User: The target is a TetR/AcrR family transcriptional regulator from Lactobacillaceae: MQVSQYQDLRVQRTINSIYDAFKRLICEKEYSKITVTELAKMAQINKKTFYRYYPTLDDLLIELQTRYSQAYLKEIGNLQYPRDLAKSVEAFFTYSATQGEAYDRITTCSVGSYVGIRQQMINEVMAKTWGQSQEFNQPQIARTN

The starting minibinder is: MTKKEKLERIFDLFLEEASIFADIMSEEAVKRGKEPLSKEEWNAIYNEIKELSKEVFERILRQ

In silico complex, binder last:
């Protein structure tokens, strides 16, 4: 194993420890009450190590929200509107309902950054599916028929 | 958190996303040189998503 592969594995273990610590804390208390100090202690790292990867706690939260959103987007990436609207709604509920409590807490956190990430993802999905649909490319909106 | 409570929170979140969806459709129409959605068109899209979401919510809850 090369030195770079050792460093990559060590980095992955550290990041996973940070994820696990955050997921535990967000299930125990509100996001506004979580500190880098207690997260680092739980992850068995120092605060300097945390800041090496995440300038702020918000950056970690945004990364986790993004990873959850990307997983959902991958599941619906082949669906098209308006043909697949019902399938898209069902996929959202089914995916969300099958996730654990950490997912629920992270994706429903009231911090405004998640709303922005969700909006960006919805834009990308809709532009892909909506812009390719025959009904959207016609003069009238499909819903008005 | 119970299955019902979880699904209720997901439903509320998706209703917020339904309004974003309708806004995005209006924006896409304008980007393509069309008029933005009328209030009636916007409401029709939102309500379709809302009714679909109710159907899915109730189906999954019964499982």

How does it sit?

Expert: Every structure and binding outcome here is a computed prediction, not a measurement. The binder lays two helices against a mostly helical surface. On helix 1, I10, F11 and F14 gather around target F93, while F21 and I24 meet target M126. Binder K6 and E17 form salt bridges with target D104 and R118, respectively. Helix 2 covers target L85, V89 and F93. Each variant builds on the best design so far, the incumbent.

User: What about E to V at position 27, K to E at position 34 and S to G at position 53?

Expert: The variant is predicted to bind worse, and its placement is uncertain. Binder E27 has no stable contact to lose, but loop residue K34 hydrogen-bonds to the target backbone and S53 touches target F93. Glycine may also loosen helix 2, though no single cause can be identified.

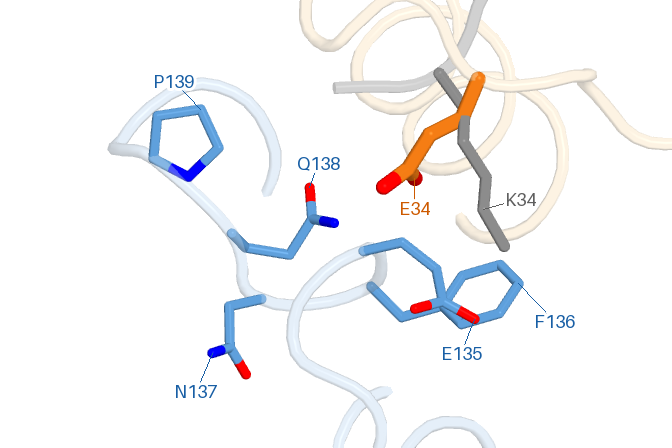
K to E at position 34 near target F136 and Q138, with the old side chain gray, the new orange and target residues blue. Throughout, dashed lines are the polar contacts of just the one model drawn; the text follows the consensus of the predictions, so the two can differ.

User: And E to D at position 17 with I to M at position 60?

Expert: Predicted affinity is higher, and both mutations are kept. On helix 1, the shorter aspartate preserves the bridge to target R118 and adds contact with I122. On helix 2, methionine meets target F93 as isoleucine does. A closer fit at position 17 is plausible, but either mutation could be responsible.

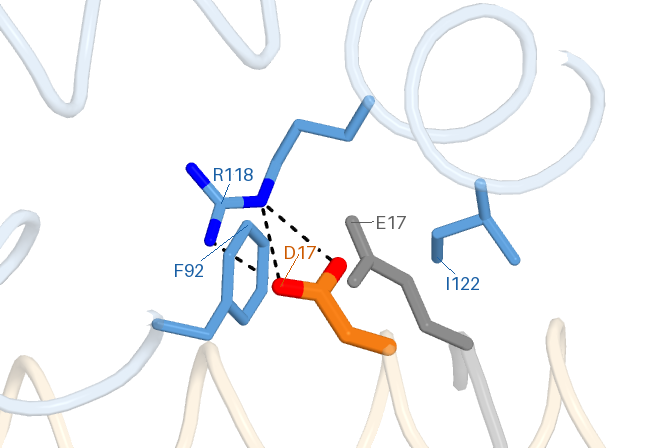
E to D at position 17, beside target F92, R118 and I122.

User: What follows from K to T at position 6, D to Y at position 17 and M to L at position 25?

Expert: The predicted effect is strongly negative, with no reliable binding arrangement. Among these helix 1 changes, tyrosine removes the charge that pairs with target R118, and leucine may fit differently from methionine against target Y81, M126 and F136. Both explanations are tentative.

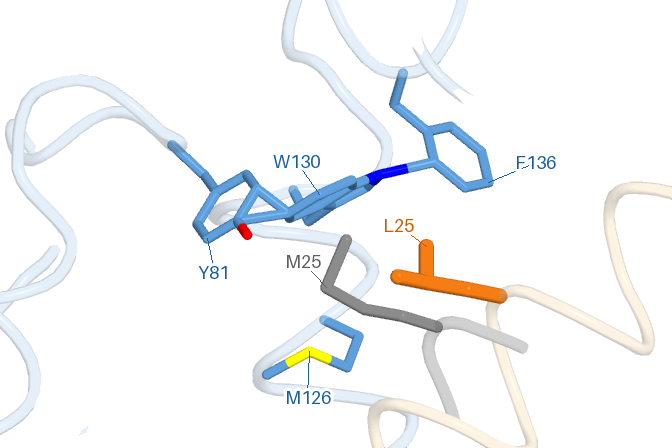
M to L at position 25, among target Y81, M126, W130 and F136.

User: How about A to R at position 29?

Expert: This is predicted to be beneficial and joins the incumbent. Alanine, late in helix 1, only grazes target F136. Arginine hydrogen-bonds to the backbone of target N137 and rests against P139, so its reach probably helps engage this loop.

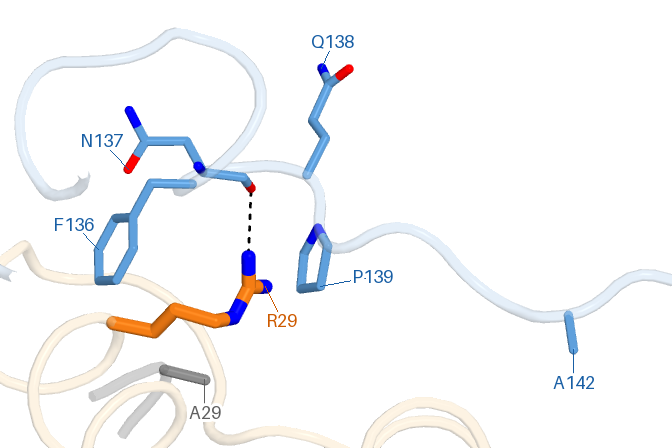
A to R at position 29, near target F136, N137 and P139.

User: And I to L at position 45?

Expert: Predicted affinity is lower. This helix 2 residue trades faint contacts with target Y81, P139 and Q140 for a faint one with L85. Binder K6 also loses its bridge to target D104, suggesting an indirect cost.

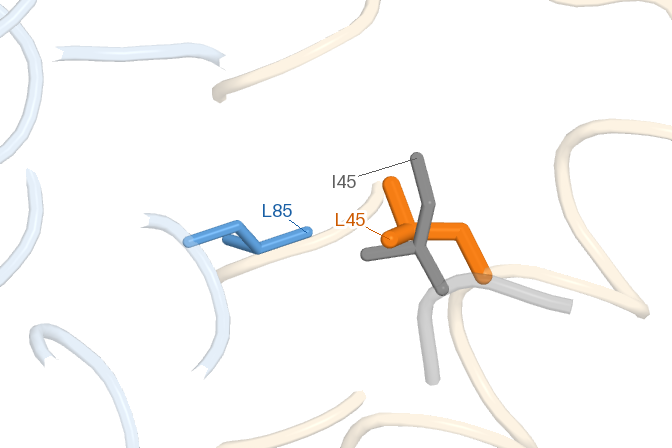
I to L at position 45 near target L85, with the old binder overlaid on the new pose.

User: What about L to V at position 7, R to H at position 9 and R to S at position 29?

Expert: Together they are predicted to be deleterious. Along helix 1, valine gives up light contacts, histidine loses arginine's hydrogen bonds to target D104 and T108, and serine loses the bond to target N137. The binder shifts, perhaps because both ends of the helix lose support.

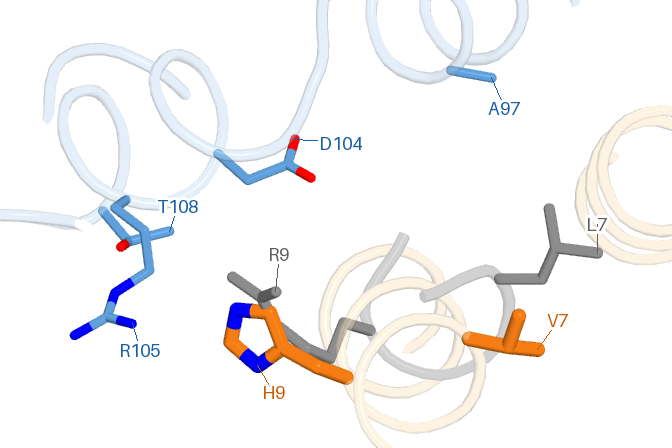
R to H at position 9 and L to V at position 7, near target A97, D104, R105 and T108.

User: What does F to G at position 14 do?

Expert: The variant is predicted to bind better and becomes the incumbent. Phenylalanine, midway along helix 1, lies against target V89, F92 and F93, whereas glycine scarcely reaches F92. The contacts don't explain the gain, although removing the ring might relieve crowding.

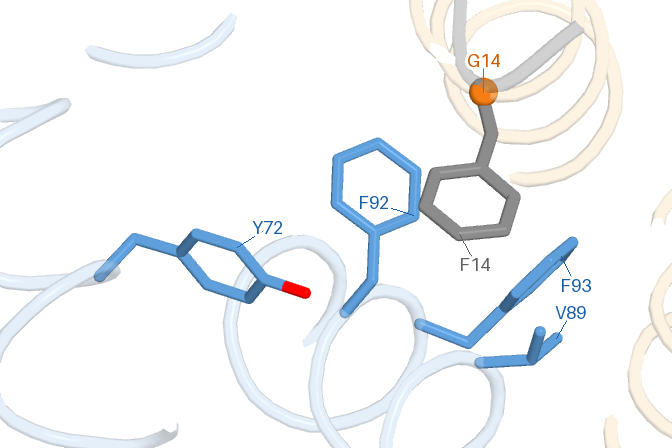
F to G at position 14, facing target Y72, V89, F92 and F93.

User: And F to Y at position 11, R to H at position 29 and R to K at position 59?

Expert: The combination is predicted to be neutral, so the incumbent stays. Tyrosine keeps the aromatic contact with target F93, and lysine keeps the bridge to target E90, as suits conservative replacements. Histidine touches target F136 more lightly than arginine.

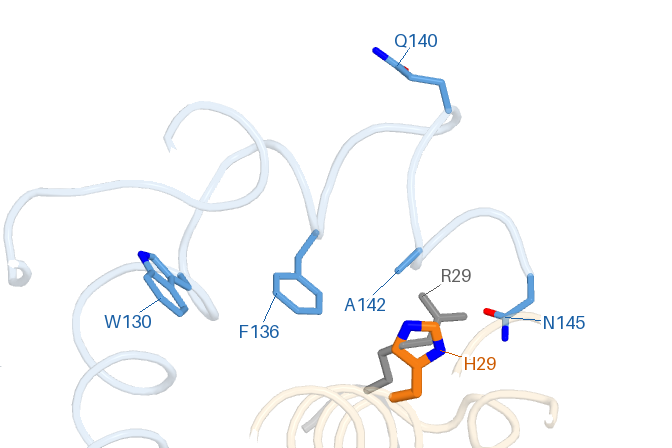
R to H at position 29, near target F136 and N145.

User: What about R to E at position 59?

Expert: Predicted affinity is about the same, and arginine remains. Reversing this helix 2 charge removes the salt bridge to target E90, which suggests that the pairing contributes little.

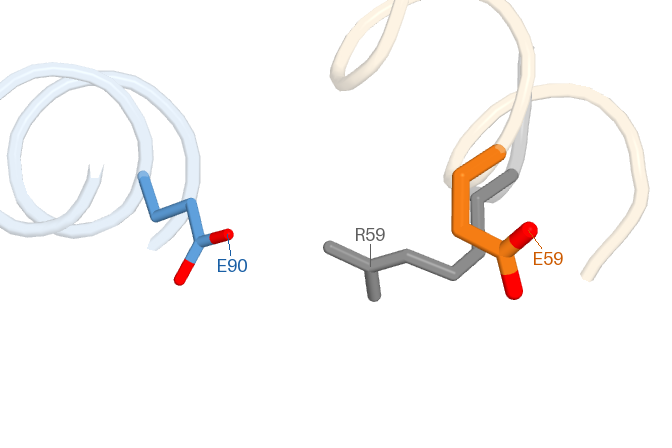
R to E at position 59, beside target E90.

User: How does E to L at position 48 fare?

Expert: Its predicted effect is negative. Glutamate on helix 2 rests against target L85, while leucine only brushes target E135 and A142. The binder moves, separating its I10 from target F92 and breaking its K6 salt bridge. Added hydrophobicity here seems to encourage a poorer placement.

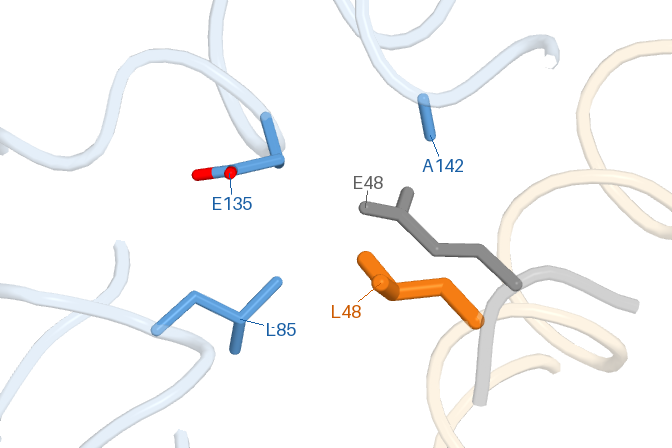
E to L at position 48, with target L85, E135 and A142.

User: And K to M at position 6?

Expert: It is predicted to be neutral and is not kept. Methionine, early in helix 1, still touches target A97 but loses the hydrogen bond to Q99 and the bridge to D104. Those polar contacts appear dispensable here.

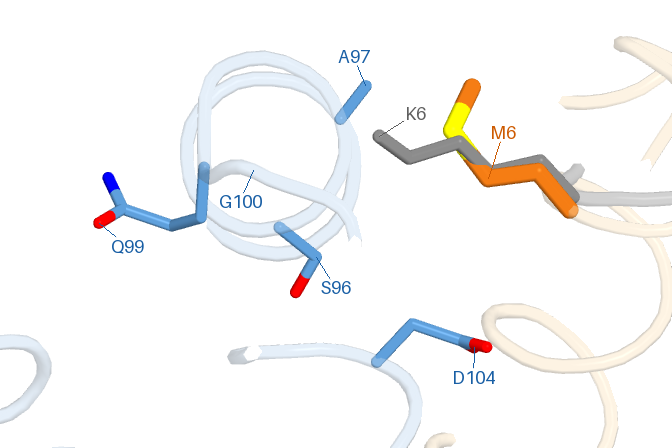
K to M at position 6, near target A97, Q99 and D104.

User: What about I to Q at position 45?

Expert: The variant is predicted to bind about as well, so isoleucine stays. Where isoleucine skims target Y81, glutamine hydrogen-bonds to it and also contacts target Q140. The cost of taking an amide out of water may offset that bond.

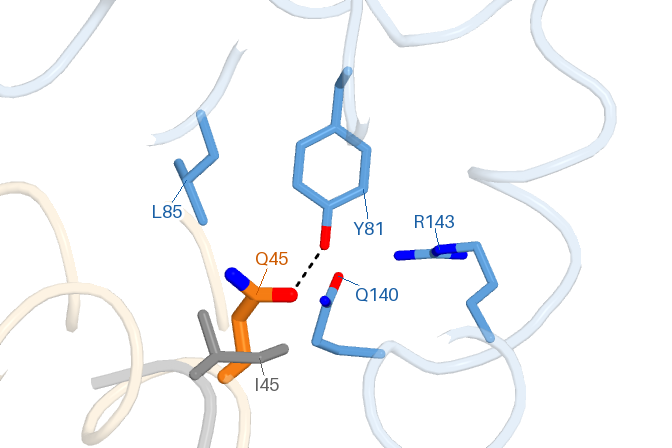
I to Q at position 45, beside target Y81 and Q140.

User: And I to Y at position 24?

Expert: Predicted affinity is essentially unchanged, and the incumbent stands. Isoleucine on helix 1 spans target Q119, I122, N123 and M126, while tyrosine retains only M126. The contacts don't show why this loss is tolerated.

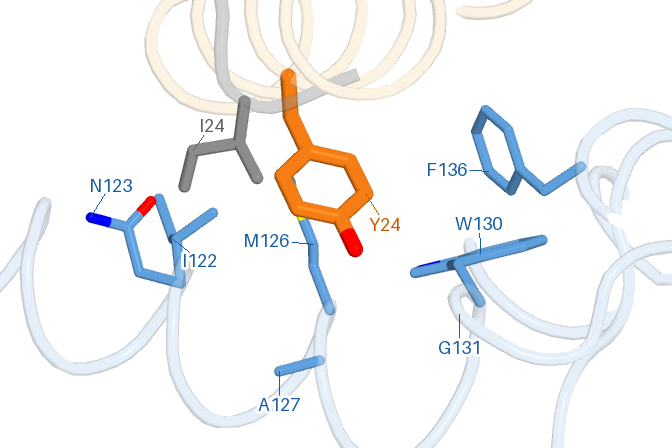
I to Y at position 24, near target I122, N123 and M126.

User: What comes of K to H at position 6, K to L at position 34 and S to F at position 53?

Expert: This set is predicted to be deleterious. Histidine replaces the bridge to target D104 with a hydrogen bond, leucine loses a backbone bond to target E135, and phenylalanine brings bulk against target F93. The binder shifts, and its I10 leaves target F92, F93 and S96. Crowding at position 53 is one possible cause.

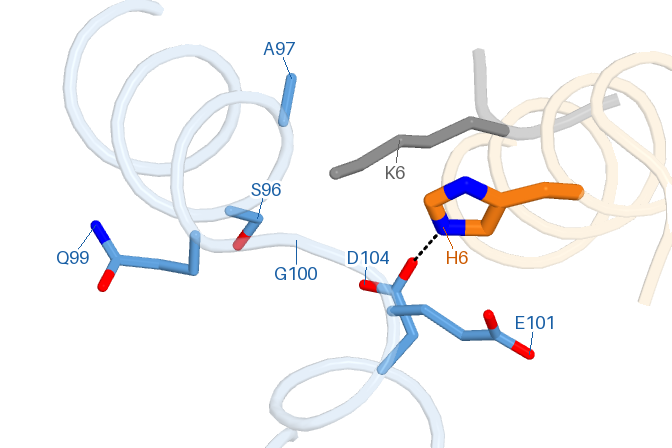
K to H at position 6, near target G100, E101 and D104.

User: How about I to T at position 20, L to V at position 52 and M to Y at position 60?

Expert: The variant is predicted to bind worse. Threonine loses target Q119 and valine loses target L85, although tyrosine adds target A97. Binder E48 and S53 also lose their contacts, so helix 2 may sit less snugly.

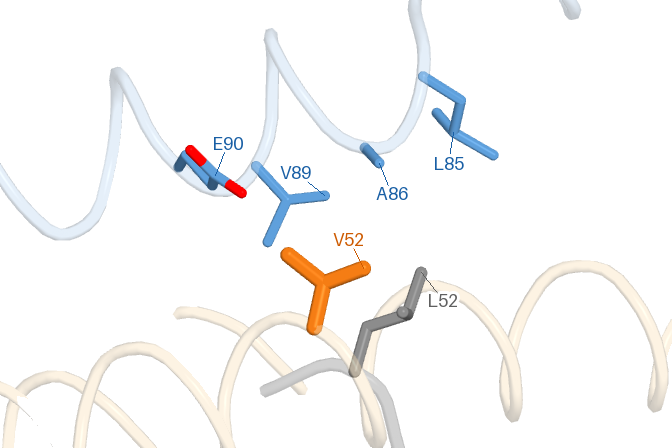
L to V at position 52, facing target L85, A86 and V89.

User: And R to F at position 9, G to N at position 33 and L to E at position 52?

Expert: The predicted effect is positive, and all three carry forward. Phenylalanine rests against target D104 and removes a positive charge near target R105, possibly easing repulsion. The loop asparagine makes no lasting contact. Glutamate keeps leucine's contacts with target L85, A86 and V89, presumably through its methylene groups. No mutation can be credited alone.

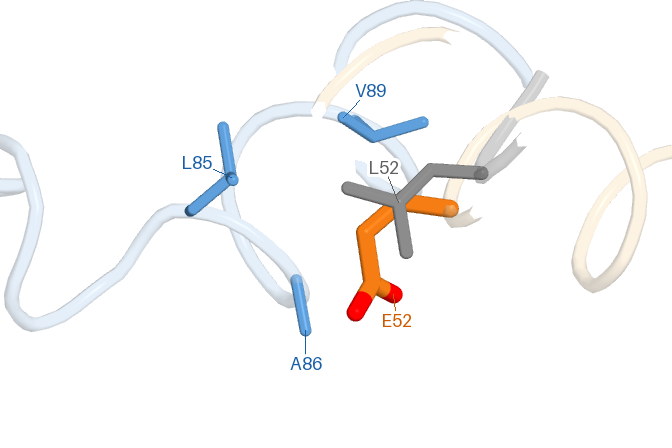
L to E at position 52, beside target L85, A86 and V89.

User: What about R to N at position 32?

Expert: This is predicted to be neutral, leaving arginine in place. At the end of helix 1, the shorter asparagine loses the hydrogen bond to target N137 and only grazes F136, suggesting that this edge contributes little.

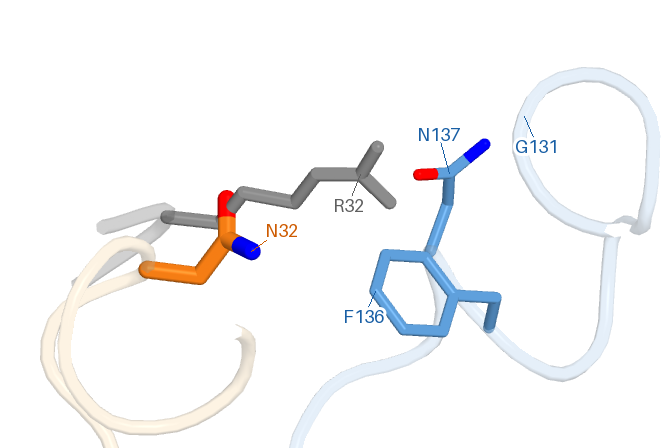
R to N at position 32, near target G131, F136 and N137.

User: And F to Y at position 9 with E to K at position 52?

Expert: Predicted affinity is far lower. Tyrosine leaves target D104 and hydrogen-bonds to the backbone of T107, while lysine leaves target L85 and bridges to E90. Binder L13 and I20 also lose contact with target T108 and I122, respectively. The new polar bonds may come at the expense of more useful packing.

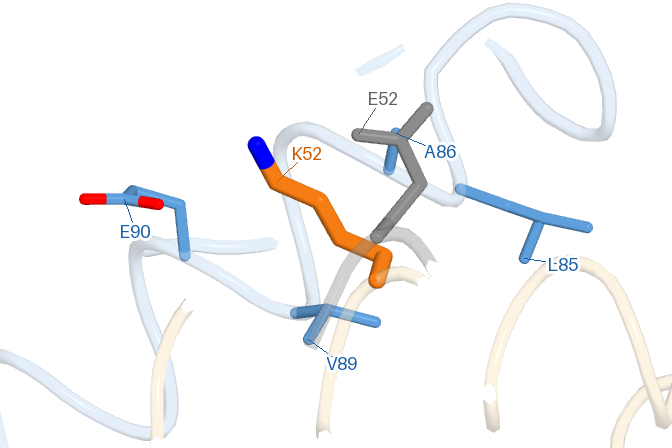
E to K at position 52, with target L85, A86, V89 and E90.

User: Which design comes out best overall?

Expert: It is this incumbent: MTKKEKLEFIFDLGLEDASIFADIMSEERVKRNKEPLSKEEWNAIYNEIKEESKEVFERMLRQ

It carries F9, G14, D17, R29, N33, E52 and M60, and is predicted to bind far better than the start, with a confidently modelled interface.

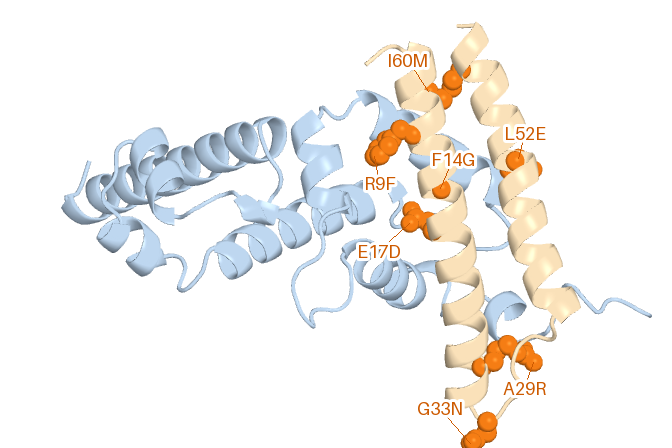
The final complex, with the target pale blue, the binder pale orange and side chains that differ from the start as orange spheres.

User: What does this target want from a binder?

Expert: The predictions favor hydrophobic coverage of two patches. Binder I10, F11, V56, F57 and M60 surround target F93, while binder I20, F21, I24 and M25 cover the region around target I122 and M126. Most of these roles are inferred from contacts alone.

Single mutations favor glycine over phenylalanine at binder position 14, arginine over alanine at 29, glutamate over leucine at 48, and isoleucine or glutamine over leucine at 45. Combined mutations suggest a short acid at 17 facing target R118, phenylalanine at 9, and a side chain at 52 that maintains contact with target L85. Binder positions 6, 24, 32 and 59 each tolerate a replacement that sheds contacts.

The predictions disfavor the combinations containing tyrosine at 17, glycine or phenylalanine at 53, or tyrosine at 9 with lysine at 52, though individual blame is uncertain. Overall, they favor keeping both helices seated over adding hydrogen bonds or salt bridges.